# Mutations in an antibody Fv directed at an Rrf2 family regulator

The target is an Rrf2 family transcriptional regulator from Eubacteriales.

Target sequence: MKISAKGKYGLAAMIFIAQQPADECITVLRISETLDISKIYLEQVFALLKKAELVISIKGSSGGYRLSKQSKEITAFDILNAVDVSLFETTDKNISDKASYISKALDEILWKEFDNTIVKYFTGITLYELADASSKNQAGKEIMYYI

Starting Fv, numbered sequentially within each chain: VH: EVQLQQSGPELVQPGASVKISCKTSGYIFSHDIFHWVKQSHGKSLEWIGGIKLDNGDTSYKQSFKDKATLTVDKSSSTAYMELNSLTSEDSAVYYCATTLGDYWGQGTLVTVSA VL: DILLTQSPAILSVSPGERVSFSCRASQSVSYSLHWFQQRINGSPRLLIEYASRENSGIPSRFSGSGSGTDFTLTINSVESEDIADYYCQQTFSYPRTFGSGTKLEIK

The two are predicted to dock like this:
């Protein structure tokens, strides 16, 4: 299994926003410059995040994006499901009509359990804990720099 | 297989406290979130709060913030909920559940008698 | 708090019939809507997560659909073991909330 570029950048952008003060709106340009990701690509990612209601857009000179709700209410599953549409598609494709007994065995024992386990894994990880860990790593790097 | 085993029923007097345990056996993710849910007789389910197993971070419904205290003992894979200053309104069945409710405890009946 | 309104309060059907349960949210919950079964004297049992994803070990006769504010649980062919209360739950925002439930009865 491989997380797409949209998945990686969606997670990174959301973590960056969650690390900022809650009342601060963050522009796509600032995220692009900070994370070294193309602005056009981030605009596509944010369109998906907004459609999933994970961020809200604020217009105007002090506008940008902010989280739609608290970071403890947002999970890694929420973000990945929003931006990486194919990642959580069910694994139920038949091999052939003649091999339906094989496909059924695979689906019942292997694919169904695997697919559900992955959803449960990511649902247990909050944006809050990811942002907190990121902030601690950032602070630790700064301390090491001054030693 | 995953099992959530809750402590047994409690019959208590008003003003007392009770501590309900929820012990896991079988495999669960270390970052899983345990949720606590109240069900009064003849009523729907009400979310109380949740606690992260790995670091103890909590979230509470506002109405339970002064009523319930959630803790974990990671070494024993046990989550706890303490209910304080009990009144008859606290008489209910209390459940623990995993992150999405894919596993639930059997429920703990708490009865607060006059 | 996001209110979940389940209708009807009671469904009475014959074995083998198709039945649908409705859950409406007071505001969008995107896809973060889950369905639970609770038999008498039992704990809730997860049937459907994230509107349409079947949980492991759930009979294929159960399915879910919807997004935003309108959601449906469907049993294609009701069996006697399906006698239970059915609840929807949203996890889109805190506090997590449950619907008031729909009781399924078999004629």
């Amino acid at each position: 299994m491989k997380i797409s570029a949209k998945g990686k950048y969606g997670l990174a952008a959301m973590i960056f926003i969650a690390q900022q003060p809650a009342d601060e709106c963050i522009t796509v340009l600032r995220i692009s410059e900070t994370l070294d990701i193309s602005k056009i690509y981030l605009e596509q990612v944010f369109a998906l995040l907004k459609k999933a209601e994970l961020v809200i857009s604020i217009k105007g000179s002090s506008g940008g994006y902010r989280l739609s709700k608290q970071s403890k209410e947002i999970t890694a599953f929420d973000i990945l499901n929003a931006v990486d549409v194919s990642l959580f598609e069910t694994t139920d494709k038949n091999i052939s009509d003649k091999a339906s007994y094989i496909s059924k065995a695979l689906d019942e024992i292997l694919w169904k359990e695997f697919d559900n386990t992955i959803v449960k894994y990511f649902t247990g990880i909050t944006l809050y804990e990811l942002a907190d860990a990121s902030s601690k790593n950032q602070a630790g790097k700064e301390i090491m720099y001054y030693i | 297989e995953v099992q959530l085993q809750q402590s047994g029923p409690e019959l208590v007097q008003p003003g007392a406290s009770v501590k309900i345990s929820c012990k896991t056996s079988g495999y669960i993710f270390s970052h899983d979130i345990f949720h606590w849910v109240k069900q009064s007789h003849g009523k729907s389910l009400e979310w109380i709060g949740g606690i992260k197993l790995d670091n103890g971070d909590t979230s509470y419904k506002q109405s339970f913030k002064d009523k319930a205290t959630l803790t974990v003992d990671k070494s024993s894979s046990t989550a706890y909920m303490e209910l304080n200053s009990l009144t008859s309104e606290d008489s209910a069945v209390y459940y623990c559940a995993t992150t999405l409710g894919d596993y639930w405890g059997q429920g703990t009946l708490v009865t607060v008698s006059a | 708090d996001i209110l979940l309104t389940q209708s009807p309060a009671i469904l009475s059907v014959s074995p083998g019939e198709r039945v649908s349960f409705s859950c409406r949210a007071s505001q969008s919950v995107s896809y973060s809507l889950h369905w639970f079964q609770q038999r008498i004297n039992g704990s809730p049992r997860l049937l459907i997560e994230y509107a349409s994803r079947e949980n492991s070990g759930i009979p294929s006769r159960f399915s879910g659909s919807g997004s935003g504010t309108d959601f449906t649980l469907t049993i294609n062919s009701v069996e006697s073991e399906d006698i239970a209360d059915y609840y929807c739950q949203q996890t889109f925002s805190y506090p997590r909330t449950f619907g008031s439930g729909t009781k399924l009865e078999i004629k």

All structures and effects described here come from computation, and none has been measured.

## VH p.Ile33Val and VL p.Phe92Ile

When these mutations are examined together, the predicted result is a loss of binding relative to the baseline, initially the starting Fv. VH residue 33 only grazes target Gly124 as either isoleucine or valine. In CDR-L3, Phe92 rests against target Glu53 and Lys69, whereas isoleucine keeps only the backbone hydrogen bond to Lys69. Losing the broad aromatic face is the likelier cause, and the pair is discarded.

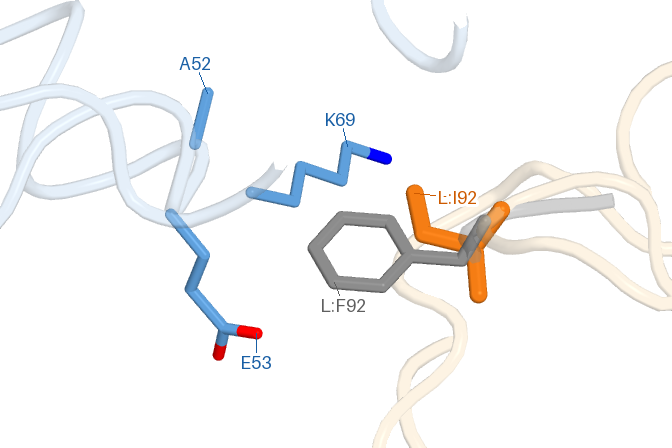
VL p.Phe92Ile beside target Ala52, Glu53 and Lys69, with the old side chain in gray, the new in orange and target residues in blue. Each close-up shows one of several predicted models, with close polar atoms joined by dashes; the text counts only contacts that most of the models share.

## VH p.Asp57Asn and VL p.Tyr50Asp

This pair sends predicted binding far below the baseline. VH Asp57 is peripheral, just reaching target Tyr128, while VL Tyr50 in CDR-L2 lies against target Phe77 and Val119 and hydrogen-bonds to Thr123. The mutant cannot be placed reliably on the target, so its contacts are unknown. A short, charged aspartate plausibly suits that hydrophobic patch poorly.

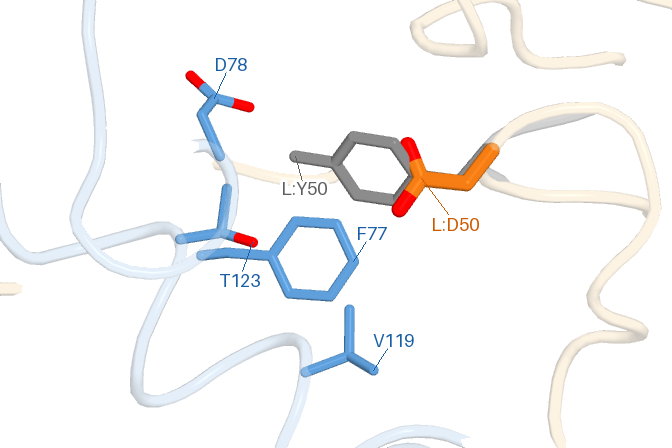
VL p.Tyr50Asp, laid onto the baseline pose, near target Phe77, Asp78, Val119 and Thr123.

## VH p.Phe29Tyr

This mutation probably makes no real difference to predicted affinity. Both rings at this CDR-H1 position sit against target Lys120 and Tyr121, and the added hydroxyl finds no hydrogen-bonding partner on the target. The baseline keeps phenylalanine.

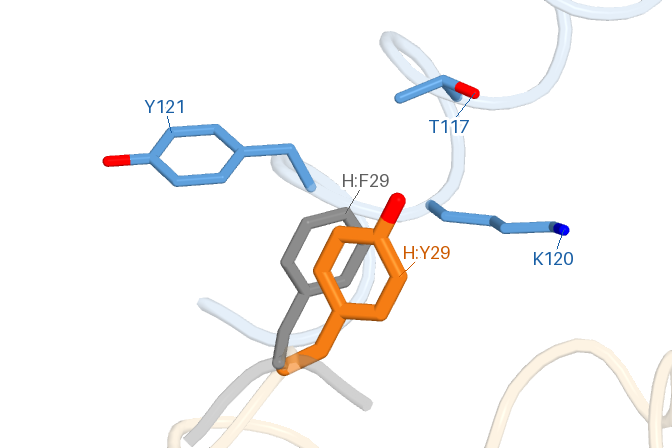
VH p.Phe29Tyr with target Thr117, Lys120 and Tyr121.

## VL p.Phe92Trp

Given tryptophan at this position, modelled binding rises. The indole preserves the packing against target Glu53 and Lys69 and the backbone hydrogen bond to Lys69, and it also reaches Leu54. A larger ring appears to cover more of the nonpolar surface offered by the leucine and by the aliphatic stems of the charged residues. This mutant becomes the baseline.

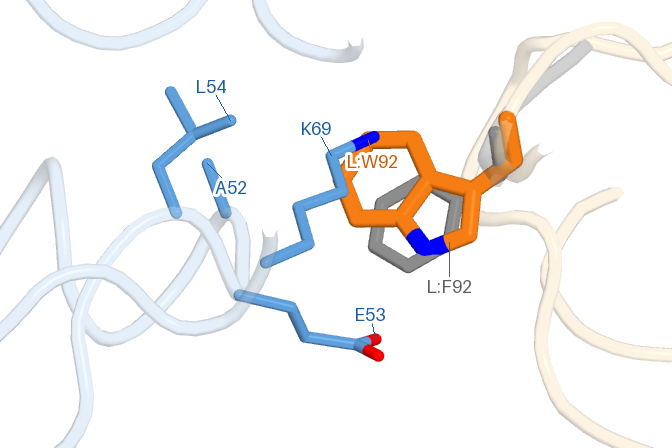
VL p.Phe92Trp with target Ala52, Glu53, Leu54 and Lys69.

## VH p.Phe29Lys and VL p.Tyr50Thr

Introducing these mutations lowers predicted affinity. In the current baseline, VH Phe29 contacts target Thr117, Lys120 and Tyr121, of which lysine retains only Tyr121. VL Thr50 still meets target Phe77 but gives up the tyrosine's packing on Val119 and its hydrogen bond to Thr123. Both sites lose an aromatic ring, so this mutant cannot apportion the cost, and neither change is kept.

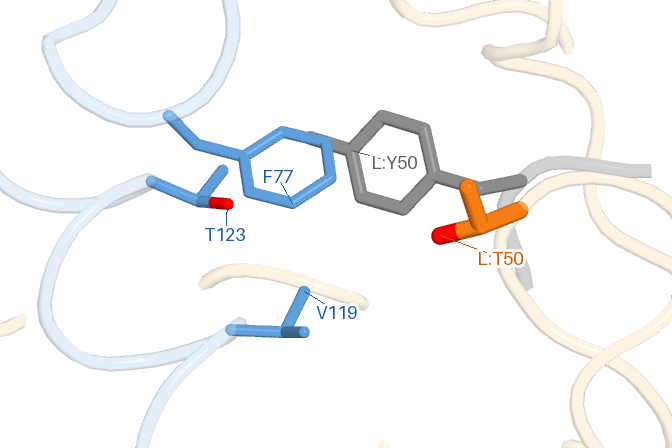
VL p.Tyr50Thr with target Phe77, Val119 and Thr123.

## VH p.Asp102Ser

Predicted affinity for this mutant is essentially unaltered. Asp102 in CDR-H3 packs against target Lys120 and forms a salt bridge with it, and serine substitutes a hydrogen bond. Elsewhere, VL Ser56 gains a backbone hydrogen bond to target Asn116. These polar contacts may compensate, which suggests that the charge is dispensable. Aspartate stays in the baseline.

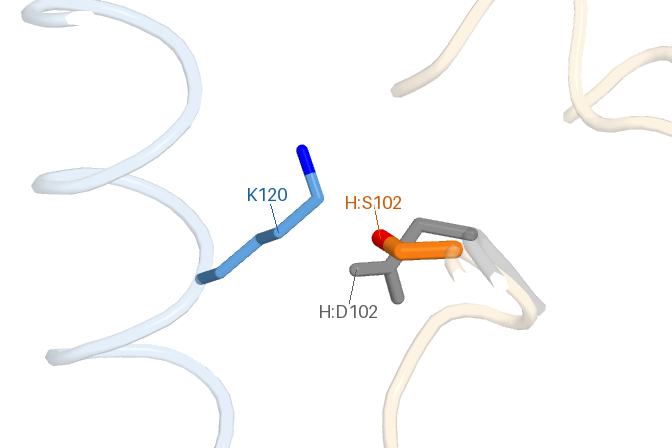
VH p.Asp102Ser with target Lys120.

## VL p.Ser93Asp

For this CDR-L3 mutant, the computed result is a loss of binding against the baseline. Serine makes only slight contact with target Glu73, and aspartate brings a second negative charge close to that carboxylate. Repulsion is the natural explanation, although VH Phe29 also loses its packing on target Thr117. The mutation is dropped.

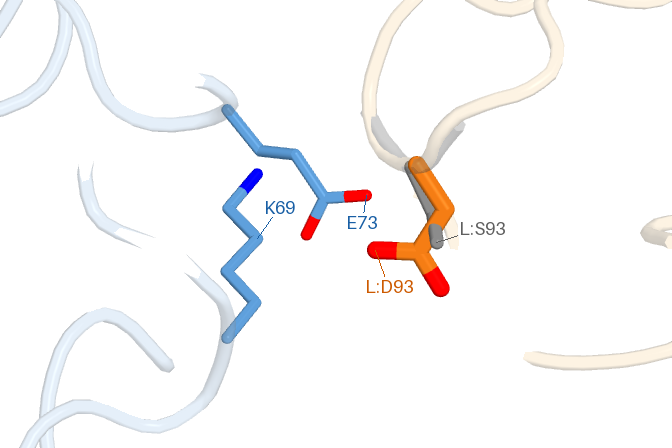
VL p.Ser93Asp with target Lys69 and Glu73.

## VL p.Ser28Asn and VL p.Trp92Leu

With these two mutations, predicted binding is sharply down on the baseline. Asn28 in CDR-L1 keeps the serine's hydrogen bond to target Glu53 and adds packing there. Leu92 holds the backbone bond to target Lys69 but loses the tryptophan's packing on Glu53, Leu54 and Lys69, and VL Tyr50 no longer hydrogen-bonds to target Thr123. As with isoleucine earlier, an aliphatic side chain seems unable to replace the ring at VL 92.

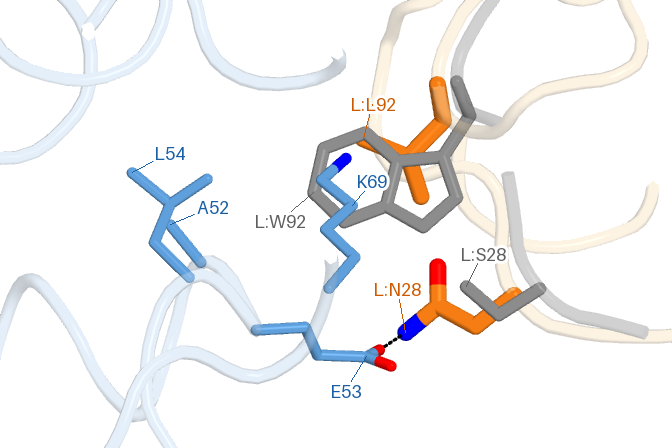
VL p.Trp92Leu and VL p.Ser28Asn with target Ala52, Glu53, Leu54 and Lys69.

## VH p.His31Asn, VL p.Glu54Leu and VL p.Tyr94Phe

The modelled affinity of this triple mutant is probably no different from the baseline's. VH Asn31 keeps the histidine's hydrogen bond to the backbone of target Tyr121 and its packing on Gly124, but no longer packs against Tyr121 or Ile125. VL Leu54 forfeits the glutamate's salt bridge to target Lys112 and backbone bond to Asn116.

In return, VL Phe94 adds packing on target Lys72 to the tyrosine's contacts with Glu73, and VL Asn55 gains a hydrogen bond to target Lys120. Gains and losses may cancel, and the set is not adopted.

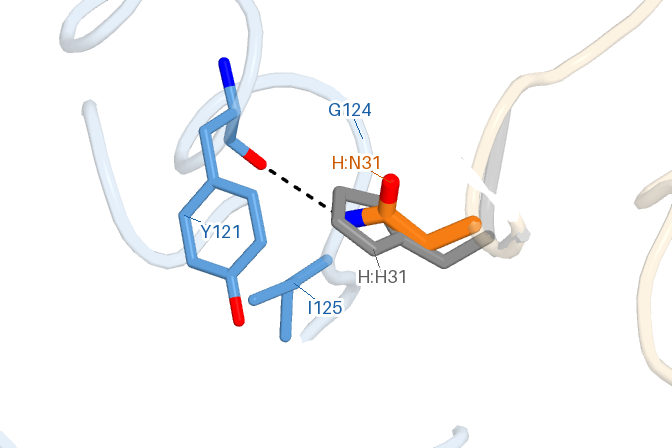
VH p.His31Asn with target Tyr121, Gly124 and Ile125.

## VH p.Phe29Gln and VL p.Ser56Gly

Given this pair, predicted binding stays level. VH Gln29 retains target Tyr121 but loses Thr117 and Lys120, and VL Gly56 lacks the serine's hydrogen bond to target Asn116. VH His31 also loses its bond to the target Tyr121 backbone. The contacts do not explain why this costs so little. The baseline is unchanged, but the tolerance at VH 29 hints that VL p.Tyr50Thr drove the earlier loss it shared with VH p.Phe29Lys.

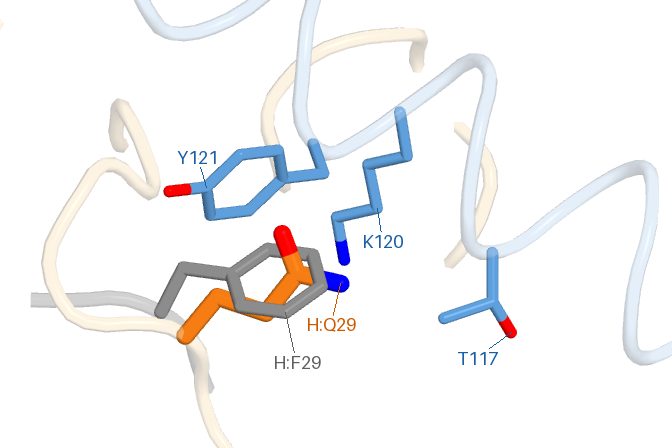
VH p.Phe29Gln with target Thr117, Lys120 and Tyr121.

## VL p.Ser30Pro and VL p.Arg53Ser

Introducing this pair greatly lowers predicted affinity, and no trustworthy pose emerges. In the baseline, VL Ser30 just brushes target Ala52, while VL Arg53 hydrogen-bonds to the backbone of target Phe88 and lies against Phe88 and Val119. Serine is probably too short to do the same, but proline could also distort CDR-L1. Both mutations are set aside.

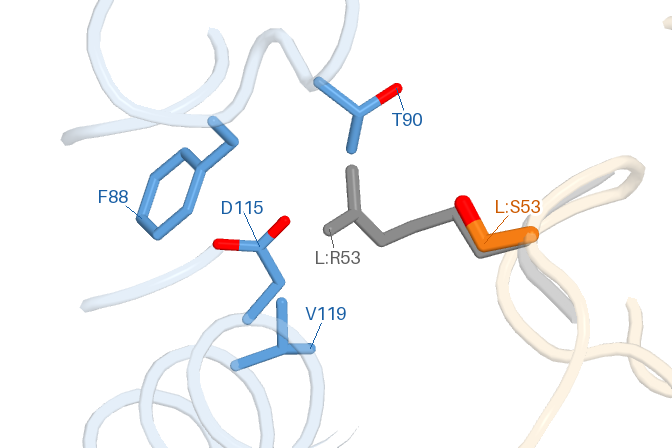
VL p.Arg53Ser, laid onto the baseline pose, near target Phe88, Thr90, Asp115 and Val119.

## VL p.Asn55His and VL p.Tyr94Phe

Predicted affinity for this combination is improved. VL residue 55 stays at the margin of target Lys112 and Asn116 as either asparagine or histidine. VL Phe94 again adds packing on target Lys72 while keeping the packing and backbone bond at Glu73.

The heavy chain also closes around target Lys120, where VH Asp32 gains a salt bridge and VH Thr99 and Leu100 gain packing. Neither mutation is tested alone, so the benefit belongs to the pair, which enters the baseline.

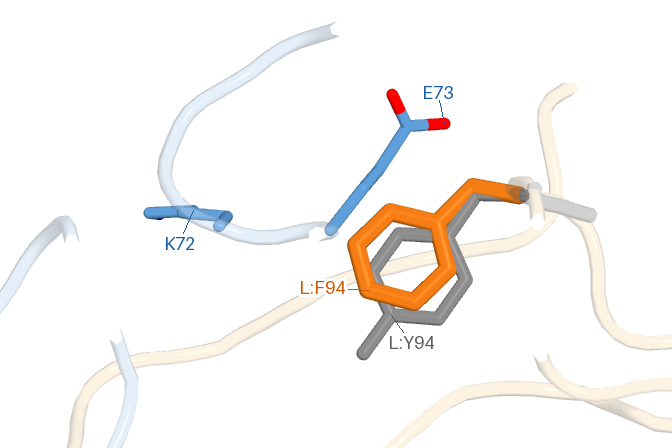
VL p.Tyr94Phe with target Lys72 and Glu73.

## VH p.Asp57Glu, VH p.Asp102Asn and VL p.Tyr50Trp

The computed result for these mutations is a large loss of binding relative to the baseline. The longer VH Glu57 gains packing on target Lys72 and Tyr128, while VH Asn102 stays against target Lys120 without the salt bridge. VL Trp50 covers target Phe77, Val119 and Thr123 but lacks the tyrosine's hydrogen bond to Thr123. VH Leu100 also loses its packing on target Lys120, as does VL Arg53 on Phe88.

Since serine is tolerated at VH 102, the bulky indole is a likelier cause than the missing charge, although it is not isolated. None of the mutations is retained.

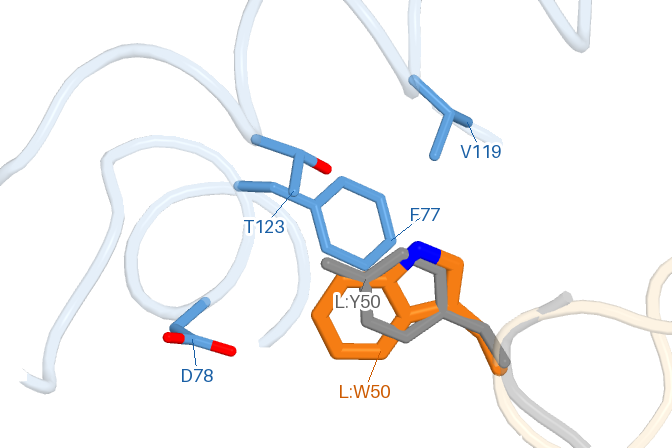
VL p.Tyr50Trp with target Phe77, Asp78, Val119 and Thr123.

## VH p.Asp54Tyr

This CDR-H2 mutation leaves modelled binding far below the baseline. Asp54 sits near the like charge of target Glu129, so replacing it might seem helpful. However, the Fv adopts a different pose, with Tyr54 against target Phe77. The large ring may be incompatible with the original arrangement, and aspartate is kept.

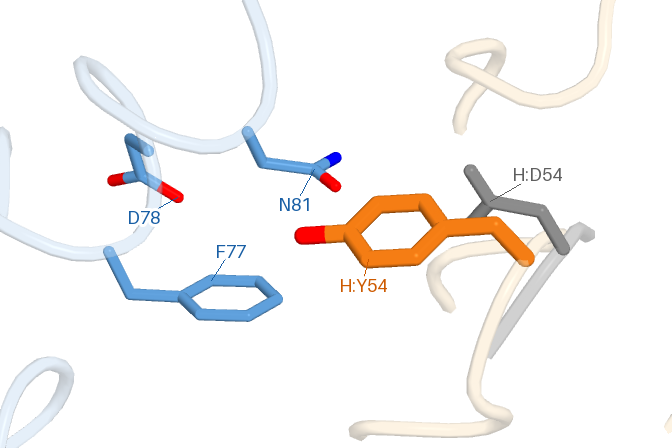
VH p.Asp54Tyr near target Phe77, Asp78 and Asn81, with the baseline binder laid onto the new pose.

## VL p.Ser30Thr, VL p.Ser56Ala and VL p.Ser93Arg

These mutations probably bring a gain in predicted affinity. VL Thr30 packs against target Glu53, where serine only skims Ala52. VL Ala56 reproduces the serine's packing on target Lys112 and Glu113 and its backbone bond to Asn116.

VL Arg93 trades the hydrogen bond that serine makes to target Glu73 in this baseline for one to the Ser68 backbone, and it lies along Lys69. Its reach, with no acid added near Glu73, may help, although credit cannot be divided. VL Arg53 loses packing on target Phe88, but the whole set is carried forward.

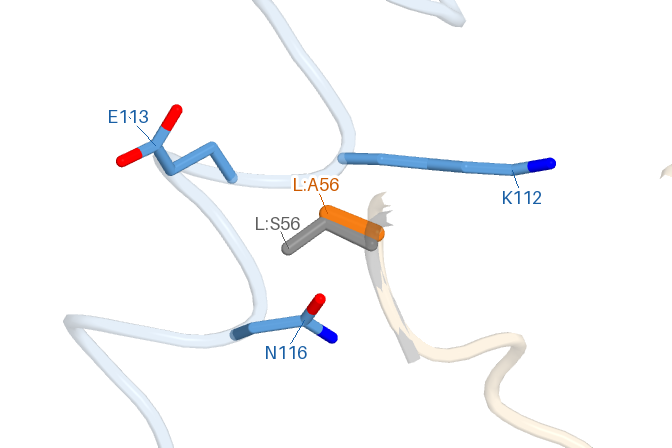
VL p.Ser56Ala with target Lys112, Glu113 and Asn116.

## VL p.Tyr50Pro and VL p.Phe94Leu

Given these mutations, predicted binding drops steeply. VL Pro50 makes no persistent target contact, abandoning Phe77, Val119 and Thr123. VL Leu94 keeps the contacts with target Glu73 but not Lys72. VL Glu49 gains packing on target Asn116, while VL Glu54 loses packing on Lys112. The vacated tyrosine site is probably the larger cost, and the baseline stands.

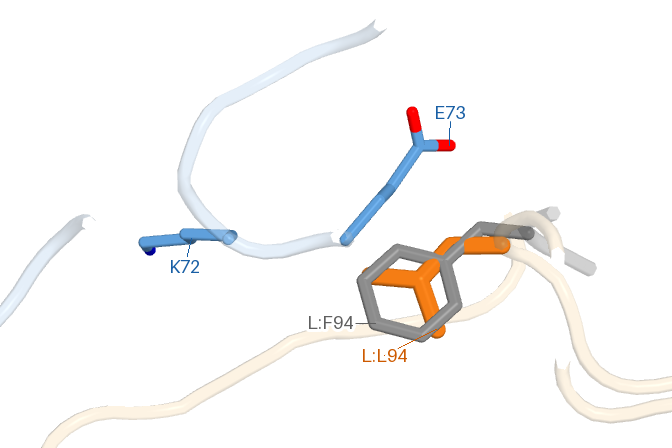
VL p.Phe94Leu with target Lys72 and Glu73.

## VH p.Lys52Ile, VH p.Asp102Glu and VH p.Tyr103Gln

Introducing these mutations lowers computed affinity. VH Ile52 still packs against target Glu129 but cannot make the lysine's salt bridge to it or its hydrogen bond to the Gly124 backbone. VH Glu102 preserves the aspartate's contacts with target Lys120, and VH Gln103 loses only a marginal one.

VH Leu100 no longer packs on target Lys120, and VH Asp54 is no longer close to target Glu129. Removal of the lysine's amino group is the most plausible cause of the decline, and the set is discarded.

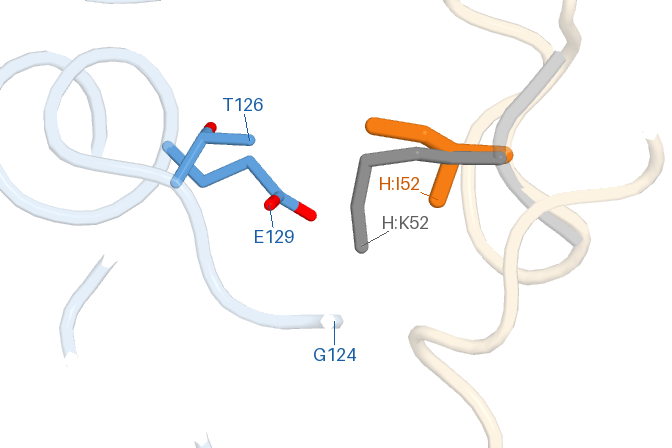
VH p.Lys52Ile with target Gly124, Thr126 and Glu129.

## The resulting Fv and the target's preferences

The best design carries p.Ser30Thr, p.Asn55His, p.Ser56Ala, p.Phe92Trp, p.Ser93Arg and p.Tyr94Phe, all in VL. Its interface is modelled with confidence, and it is predicted to bind far better than the starting Fv.

Final sequence: VH: EVQLQQSGPELVQPGASVKISCKTSGYIFSHDIFHWVKQSHGKSLEWIGGIKLDNGDTSYKQSFKDKATLTVDKSSSTAYMELNSLTSEDSAVYYCATTLGDYWGQGTLVTVSA VL: DILLTQSPAILSVSPGERVSFSCRASQSVTYSLHWFQQRINGSPRLLIEYASREHAGIPSRFSGSGSGTDFTLTINSVESEDIADYYCQQTWRFPRTFGSGTKLEIK

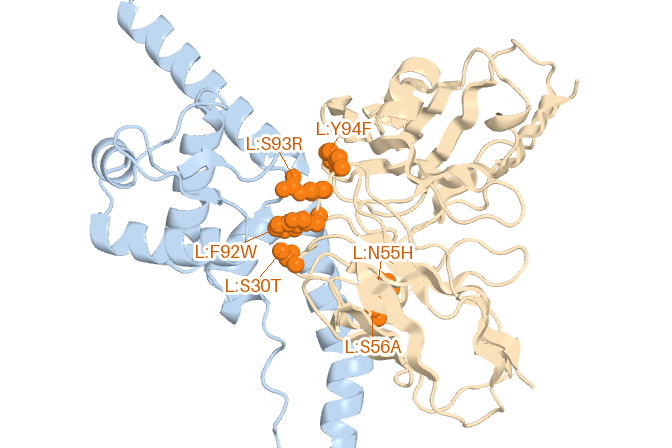
The final complex, with the target in pale blue, the binder in pale orange and side chains that differ from the start as orange spheres.

The predictions favor aromatic side chains at two light-chain sites. Tryptophan at VL 92, over target Glu53, Leu54 and Lys69, is the only gain traced to a single mutation. Tyrosine at VL 50 combines packing on target Phe77 and Val119 with a hydrogen bond to Thr123, and every mutant replacing it fares worse, though always alongside other changes.

With less certainty, they favor phenylalanine at VL 94 against target Lys72 and Glu73, and long basic residues at VL 53, VL 93 and VH 52, which reach the target backbone at Phe88, Ser68 and Gly124, respectively. VH Asp32, Thr99, Leu100 and Asp102 surround target Lys120, although serine can serve at VH 102. VH 29 and VL 56 appear comparatively tolerant.

The changes to avoid, on these predictions, are an aliphatic residue at VL 92, replacement of VL Tyr50, an acid at VL 93 beside target Glu73, and tyrosine at VH 54.